Scientist: A phenylalanine sits beside a leucine in a loop of our target, nuclear receptor 2C2-associated protein from Neoptera. How does this 67-residue minibinder meet that greasy pair?

The target sequence is MNILTKVKYSCRVSSVLNKDVKQHGKQFMFDTREETSWNSDEGTPQFITLSLEEPQKVSGFSFQFQGGFSGQKSELIMYSADGAQIHQEPFYPEDINSPQVFPIAESVREKACSKLKFVFESSTDLFGRIIVYDLQLLG

The starting binder is MNRVEKYKKALDILEKIAKAQGNEEALEVIAEIREIVDEDPERAFNMMMEFFAKNPEMHEELRKGFQ

Predicted structure:
Amino acid sequence: MNILTKVKYSCRVSSVLNKDVKQHGKQFMFDTREETSWNSDEGTPQFITLSLEEPQKVSGFSFQFQGGFSGQKSELIMYSADGAQIHQEPFYPEDINSPQVFPIAESVREKACSKLKFVFESSTDLFGRIIVYDLQLLG
Amino acid sequence: MNRVEKYKKALDILEKIAKAQGNEEALEVIAEIREIVDEDPERAFNMMMEFFAKNPEMHEELRKGFQ
């Protein structure tokens, strides 16, 4: 079940291709349309930050990338309401177009999280671009 | 375009550049990468990144060809 349908949140991304937020902006990761996506600009690292208005317990997350523009070496960083980092773990997406689910370590699922940062240290794109059609938080 | 197809397009562009330069060393590296790109695209990616570290001008020229 996607937490983002139940809580107010804000999103920040590292970059948008050609700064064209109308065609490639962060909103396209959350609009439930299969044909729209966030497209980052070139370079590494790229990141997505989700800030939750109310703390939530998160059990996992789901990414749908565009093949050829998928994260490779990636990290999740989680923060509590006071800004303290409460967790960091790596994840390694497959270079596929279908949605992928990533469980979070059991040790932190009972901790309330107010911010999540997804860092893509590398991409399957030769120029570091990331393309995401959908991002969900699971709880 | 999937990862392997994208890497093959990149290798084709790099080969054209290397031939125009008469750069036999680059052509040998490109051929090595091409031999493995289908079976091991992650290794091919790493080899291309190492190649670009030694040949940053070719990474820039590749960008123009991907436009």

Colleague: Every structure and effect here is computed, from comparisons of predicted interfaces, and none is measured. The pair is the target's Leu126 and Phe127. Binder residues Tyr7, Phe45, Met48 and Met49 surround the leucine, while His59, Leu62, Arg63 and Phe66 meet the phenylalanine. Each trial edits the working design, the best binder so far.

Scientist: How does binding shift, if at all, with p.Leu62Met?

Colleague: The prediction shifts downward. Leu62, in the binder's fourth helix, rests against the target's Phe127, and with methionine the binder has no reliable placement. A branched side chain may support the ring better than a flexible one.

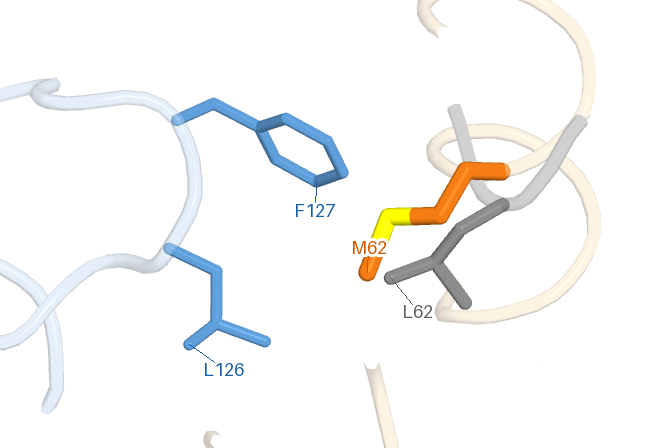
The p.Leu62Met edit near target Leu126 and Phe127, with the old side chain gray, the new one orange and target residues blue. Dashes in these pictures mark polar contacts in a single prediction; the text follows the consensus of the predictions, so the two can differ.

Scientist: Do p.Tyr7Phe, p.Phe45Tyr and p.Met48Asp together reduce binding?

Colleague: Yes, predicted binding falls, and the pose becomes uncertain. All three original residues touch the target's Leu126, and Tyr7 also hydrogen-bonds to its Thr124 backbone. Losing that hydroxyl or putting a charge beside leucine could each be costly.

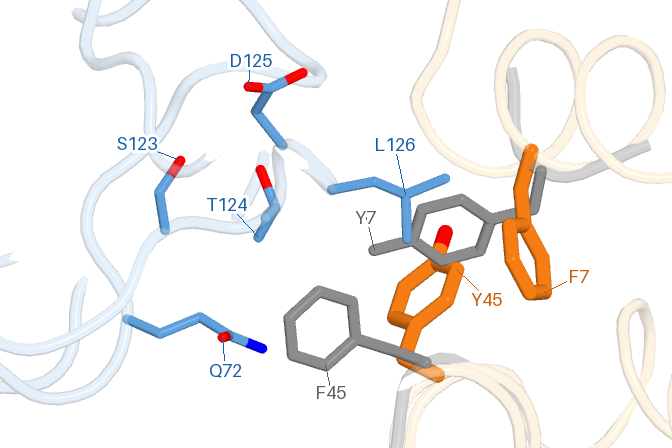
The p.Phe45Tyr and p.Tyr7Phe edits, overlaid on the earlier pose near target Thr124 and Leu126.

Scientist: Statement: p.Arg3Gln, p.Lys6Ile and p.Tyr7Phe would impair recognition. True?

Colleague: True in the prediction, which finds no dependable arrangement. In the first helix, Arg3 lies against the target's Asp95 and Thr124, while Lys6 touches Phe69, bonds to the Gly68 backbone and forms a salt bridge with Asp125. Removing both positive charges and the tyrosine hydroxyl plausibly weakens this polar patch.

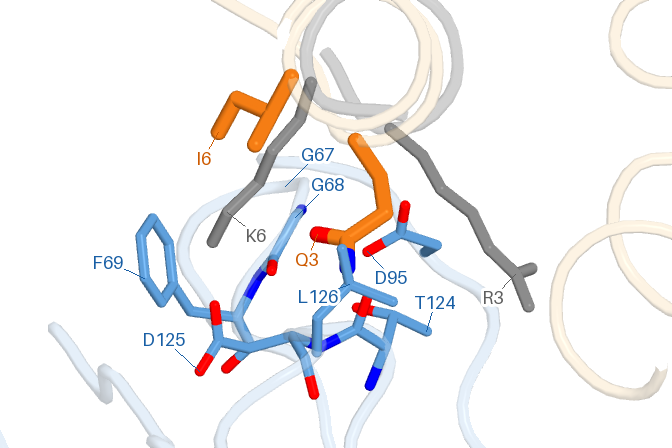
The p.Arg3Gln and p.Lys6Ile edits, overlaid on the earlier pose near target Asp95 and Asp125.

Scientist: What consequence do p.Met49Leu, p.His59Arg and p.Leu62Ile have?

Colleague: Modelled binding becomes weaker, with no settled pose. Met49 and His59 contact the target's Leu126, the histidine through a backbone hydrogen bond, and His59 and Leu62 touch Phe127. Shape may matter even in conservative swaps, but no edit is isolated.

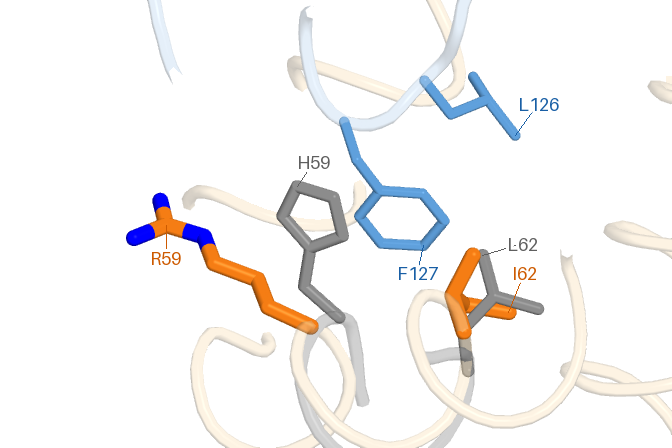
The p.His59Arg and p.Leu62Ile edits, overlaid on the earlier pose near target Leu126 and Phe127.

Scientist: If p.His59Gln and p.Arg63Lys were made, would binding suffer?

Colleague: Yes, it is expected to, and the docking becomes doubtful. Both original residues touch the target's Phe127, and Arg63 pairs with its Glu42. Lysine keeps the charge but lacks arginine's flat guanidinium group, though the glutamine could equally be responsible.

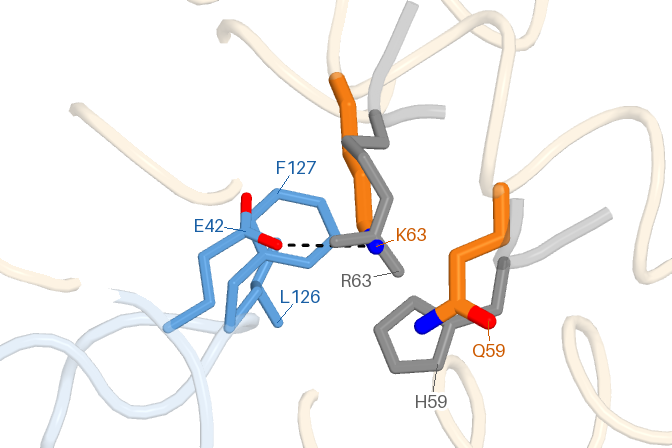
The p.Arg63Lys and p.His59Gln edits near target Glu42, Leu126 and Phe127.

Scientist: True or false: p.Arg3Glu, p.Glu42Thr and p.Met49Ile strengthen binding.

Colleague: False; computed binding gets weaker, and the placement is unclear. The binder's own Glu42 only grazes the target's Gln72, while Met49 meets Leu126. Glutamate at position 3 might repel the target's Asp95, but the edits can't be separated.

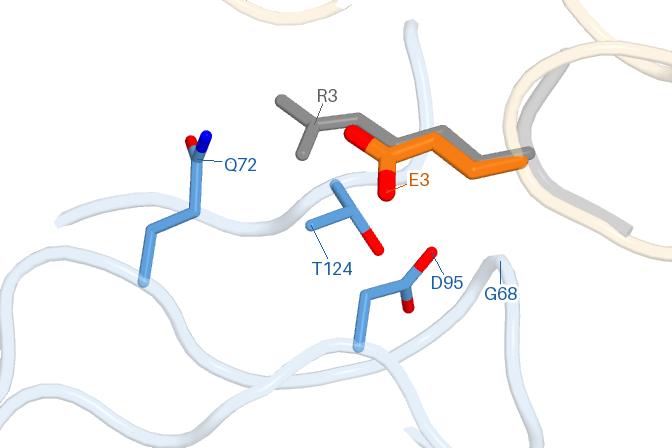
The p.Arg3Glu edit, overlaid on the earlier pose near target Asp95 and Thr124.

Scientist: Which way does binding shift with p.Lys6Glu, p.Glu42Lys and p.His59Glu?

Colleague: Downward, by prediction, leaving no trustworthy pose. One possible cause is that Lys6's salt-bridge partner, the target's Asp125, would now face a like charge.

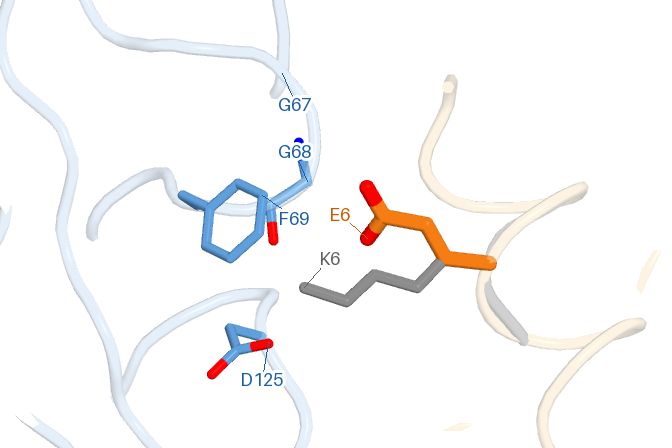
The p.Lys6Glu edit, overlaid on the earlier pose near target Phe69 and Asp125.

Scientist: Do p.Arg3Leu and p.Arg63His reduce binding?

Colleague: Yes, in the model, which cannot place the binder with confidence. The arginines lie by the target's Asp95 and Glu42, respectively, and neither replacement offers their reach or dependable charge. The working design is still the starting sequence.

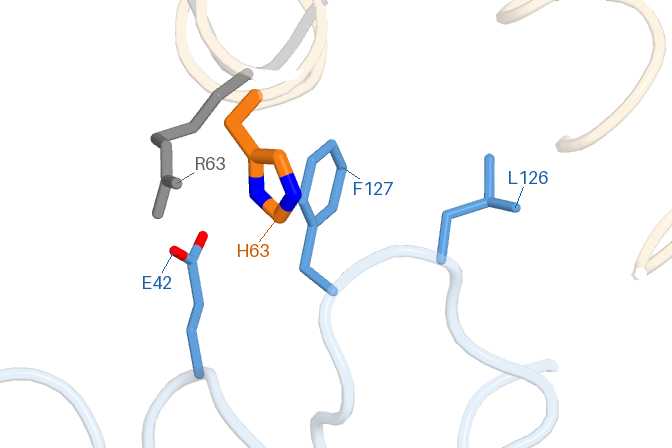
The p.Arg63His edit, overlaid on the earlier pose near target Glu42 and Phe127.

Scientist: Statement: p.Lys6Arg would impair recognition. True?

Colleague: Not true; predicted recognition improves greatly, and this becomes the working design. Arginine keeps the salt bridge to the target's Asp125 and the contact with Phe69, and lies against Gly68 instead of hydrogen-bonding to it. Its broad, flat tip may fit this loop better, even though binder Met49 loses its packing against Leu126.

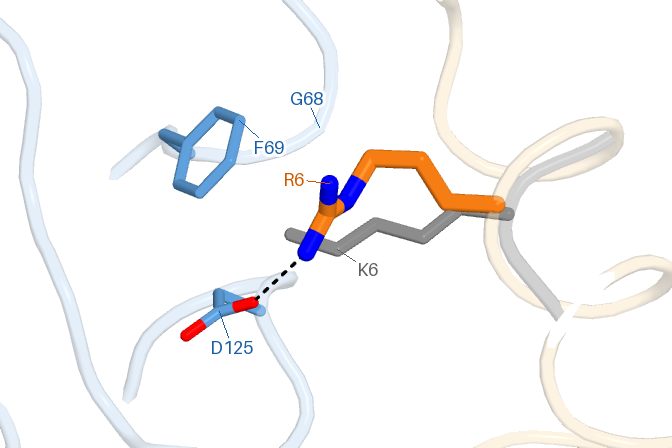
The p.Lys6Arg edit near target Gly68, Phe69 and Asp125.

Scientist: What does p.Phe52Leu do to binding?

Colleague: Predicted binding becomes much weaker. Neither residue at this third-helix position keeps steady contact with the target. Binder Met49 regains Leu126, but Arg6 loses Gly68. Perhaps the phenylalanine supports the binder's fold and so positions other side chains.

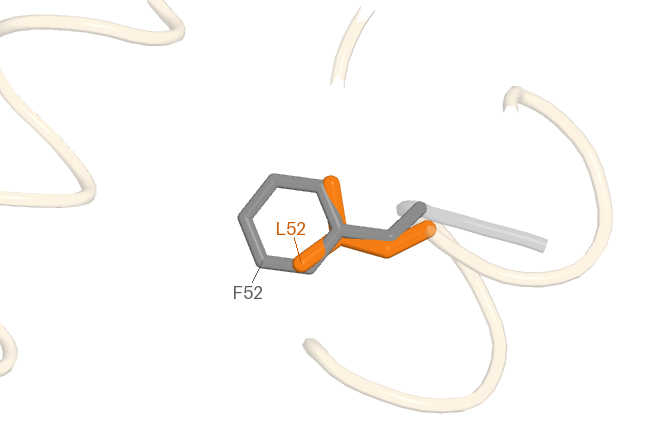
The p.Phe52Leu edit, with no target residue close enough to draw.

Scientist: Would binding suffer with p.Arg3Ile?

Colleague: Yes, the computed loss is large, and the pose is no longer reliable. This isolates position 3: a short, branched hydrocarbon seems a poor substitute for a long, positive side chain beside the target's Asp95 and Thr124.

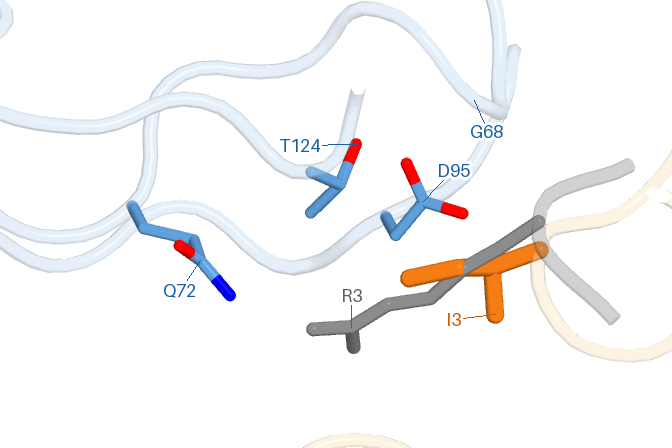
The p.Arg3Ile edit near target Gln72, Asp95 and Thr124.

Scientist: True or false: p.Lys19Glu, p.His59Lys and p.Lys64Glu strengthen binding.

Colleague: True, modelled binding improves, and all three join the working design. Lys59 still touches the target's Phe127 but lacks histidine's bond to the Leu126 backbone. Positions 19 and 64 have no lasting target contact before or after. Elsewhere, binder Arg3 gains a hydrogen bond to Gln72 and Met49 returns to Leu126. No single edit can take the credit.

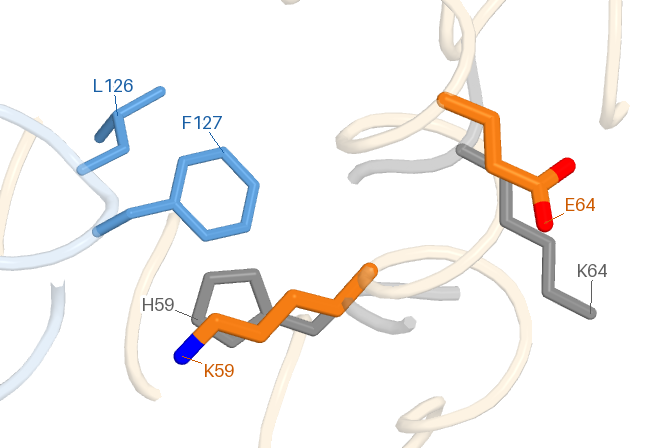
The p.His59Lys and p.Lys64Glu edits near target Leu126 and Phe127.

Scientist: How does binding shift with p.Asp38Ser and p.Phe45Tyr?

Colleague: Sharply downward, in the prediction. Position 38, in the second helix, makes no steady target contact either way. Tyr45 keeps the target's Leu126 and also touches Gln72. Binder Glu42 now hydrogen-bonds to Gln72, while Arg3 loses both its bond there and a backbone hydrogen bond with Asp95. The added hydroxyl may disturb that network, though the serine could contribute.

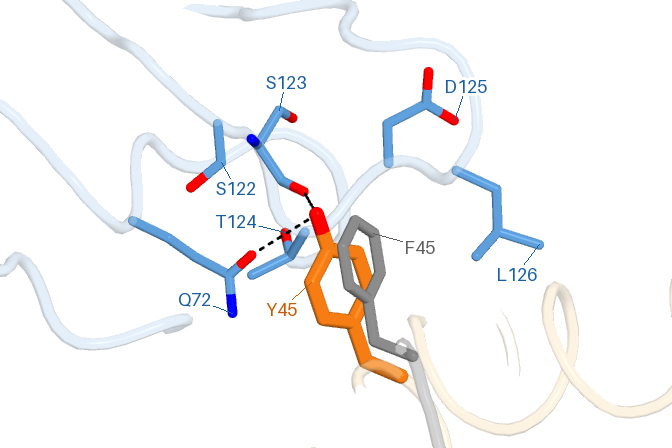
The p.Phe45Tyr edit near target Gln72 and Leu126.

Scientist: Do p.Arg3Asn and p.Tyr7Asn reduce binding?

Colleague: Yes, predicted binding drops steeply, with no convincing pose. Asparagine is probably too short to reproduce Arg3's bonds to the target's Gln72 and Asp95, or Tyr7's reach to Thr124 and cover over Leu126.

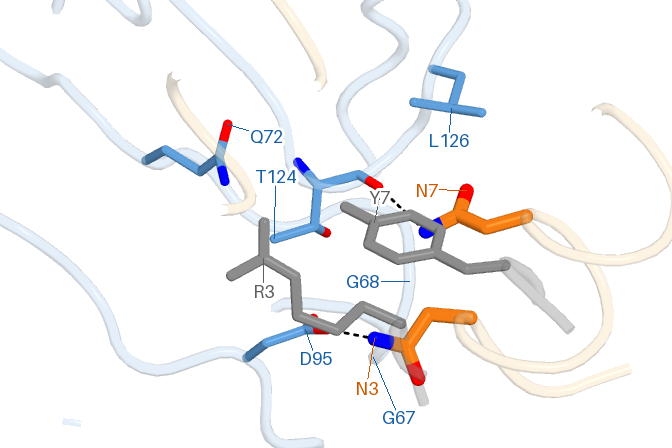
The p.Arg3Asn and p.Tyr7Asn edits near target Gln72, Asp95, Thr124 and Leu126.

Scientist: Statement: p.Glu42Ala and p.Asn46Asp would impair recognition. True?

Colleague: Not true; recognition is expected to improve, and both enter the working design. Alanine gives up binder Glu42's glancing contact with the target's Gln72, and position 46 has no steady partner before or after. The contacts don't explain this gain.

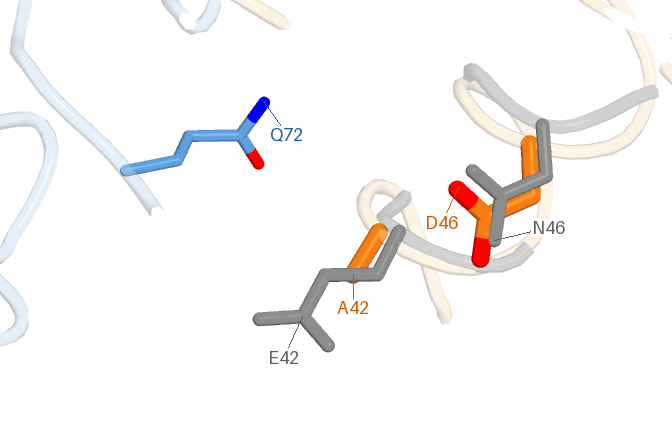
The p.Glu42Ala and p.Asn46Asp edits near target Gln72.

Scientist: What consequence does p.Tyr7Trp have?

Colleague: Computed binding becomes far weaker. Yet tryptophan keeps the hydrogen bond to the target's Thr124 backbone and the packing with Leu126, and binder Phe45 adds a contact with Ser122. The larger ring may strain the fit, but the contacts reveal no clear cause.

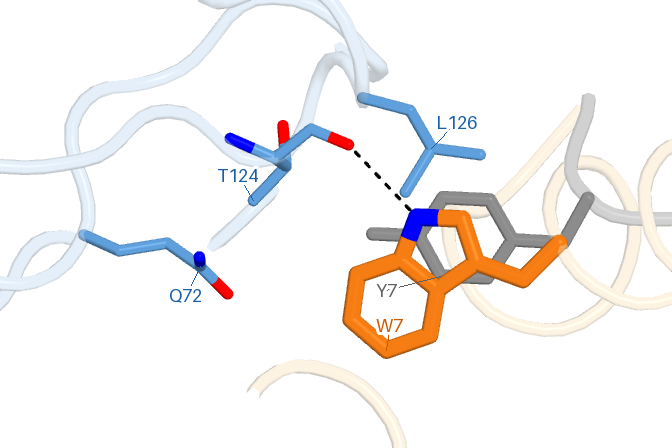
The p.Tyr7Trp edit near target Gln72, Thr124 and Leu126.

Scientist: If p.Phe45Leu were made, would binding suffer?

Colleague: Yes, heavily, according to the model. Phenylalanine sits against the target's Leu126, whereas leucine only brushes it, along with Gln72, Ser123 and Thr124. Binder Arg3 also loses its hydrogen bonds with Gln72 and Asp95. The ring seems to fill this space in a way that supports neighbouring contacts.

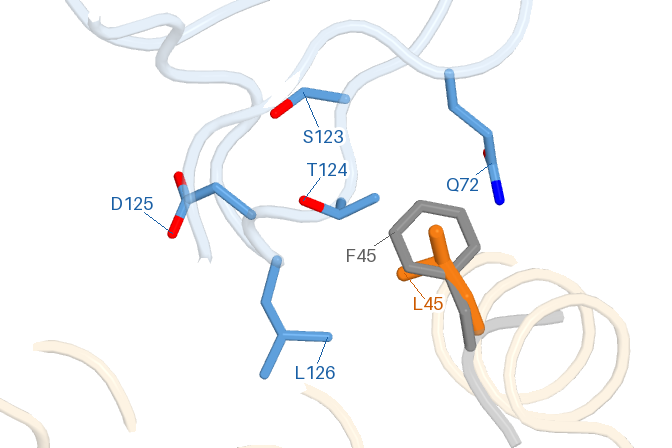
The p.Phe45Leu edit near target Gln72, Ser123, Thr124 and Leu126.

Scientist: True or false: p.Phe45Trp and p.Met48Lys strengthen binding.

Colleague: False; predicted binding gets much weaker, and the binder's position is uncertain. Both original residues pack around the target's Leu126. Tryptophan may crowd it, and lysine would bring a charge to a nonpolar contact; either could account for the loss.

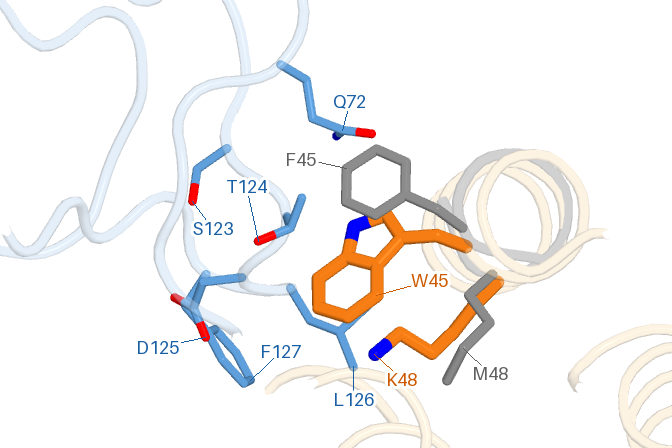
The p.Phe45Trp and p.Met48Lys edits, overlaid on the earlier pose near target Leu126 and Phe127.

Scientist: And how does binding shift with p.Arg63Ile?

Colleague: Far downward in the prediction, with no credible pose remaining. Arg63 both lies against the target's Phe127 and forms a salt bridge with its Glu42. Isoleucine offers nonpolar surface, but that seems insufficient without arginine's length and charge.

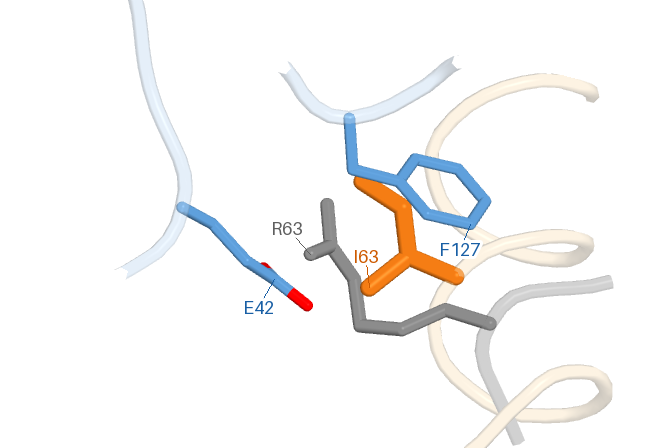
The p.Arg63Ile edit near target Glu42 and Phe127.

Scientist: Which design comes out best overall?

Colleague: The one carrying p.Lys6Arg, p.Lys19Glu, p.Glu42Ala, p.Asn46Asp, p.His59Lys and p.Lys64Glu. It is predicted to bind far better than the start, with a confidently modelled interface.

Its sequence is MNRVERYKKALDILEKIAEAQGNEEALEVIAEIREIVDEDPARAFDMMMEFFAKNPEMKEELREGFQ

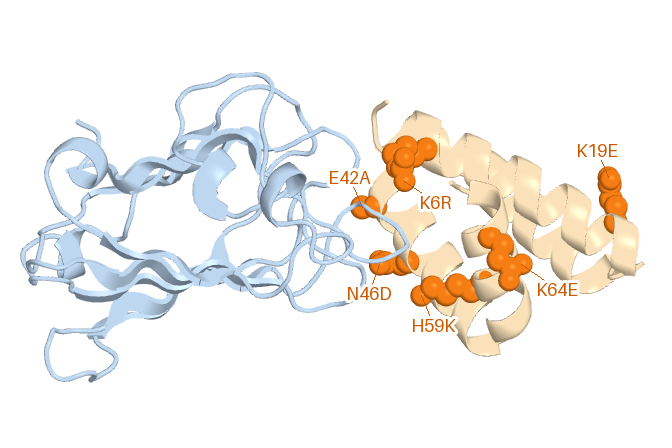
The final complex, with the target pale blue, the binder pale orange and side chains that differ from the start as orange spheres.

Scientist: So what does this target want from a binder?

Colleague: The predictions favor close, largely nonpolar packing around its two loop residues. Binder Tyr7, Phe45, Met48 and Met49 enclose Leu126, with Tyr7 also bonding to the Thr124 backbone. Lys59, Leu62, Arg63 and Phe66 meet Phe127, though Phe66 is untested. Around that centre they favor arginines: Arg3 for the target's Gln72 and Asp95, Arg6 for its Asp125 and Gly68 loop, and Arg63 for its Glu42.

They disfavor isoleucine at binder position 3 or 63, tryptophan at 7, leucine at 45 and methionine at 62. Leucine in place of Phe52 also fares badly, although that position makes no steady target contact. Less certainly, because the evidence comes from combined edits, they argue against a charge at 48 and against acidic side chains facing the target's aspartates.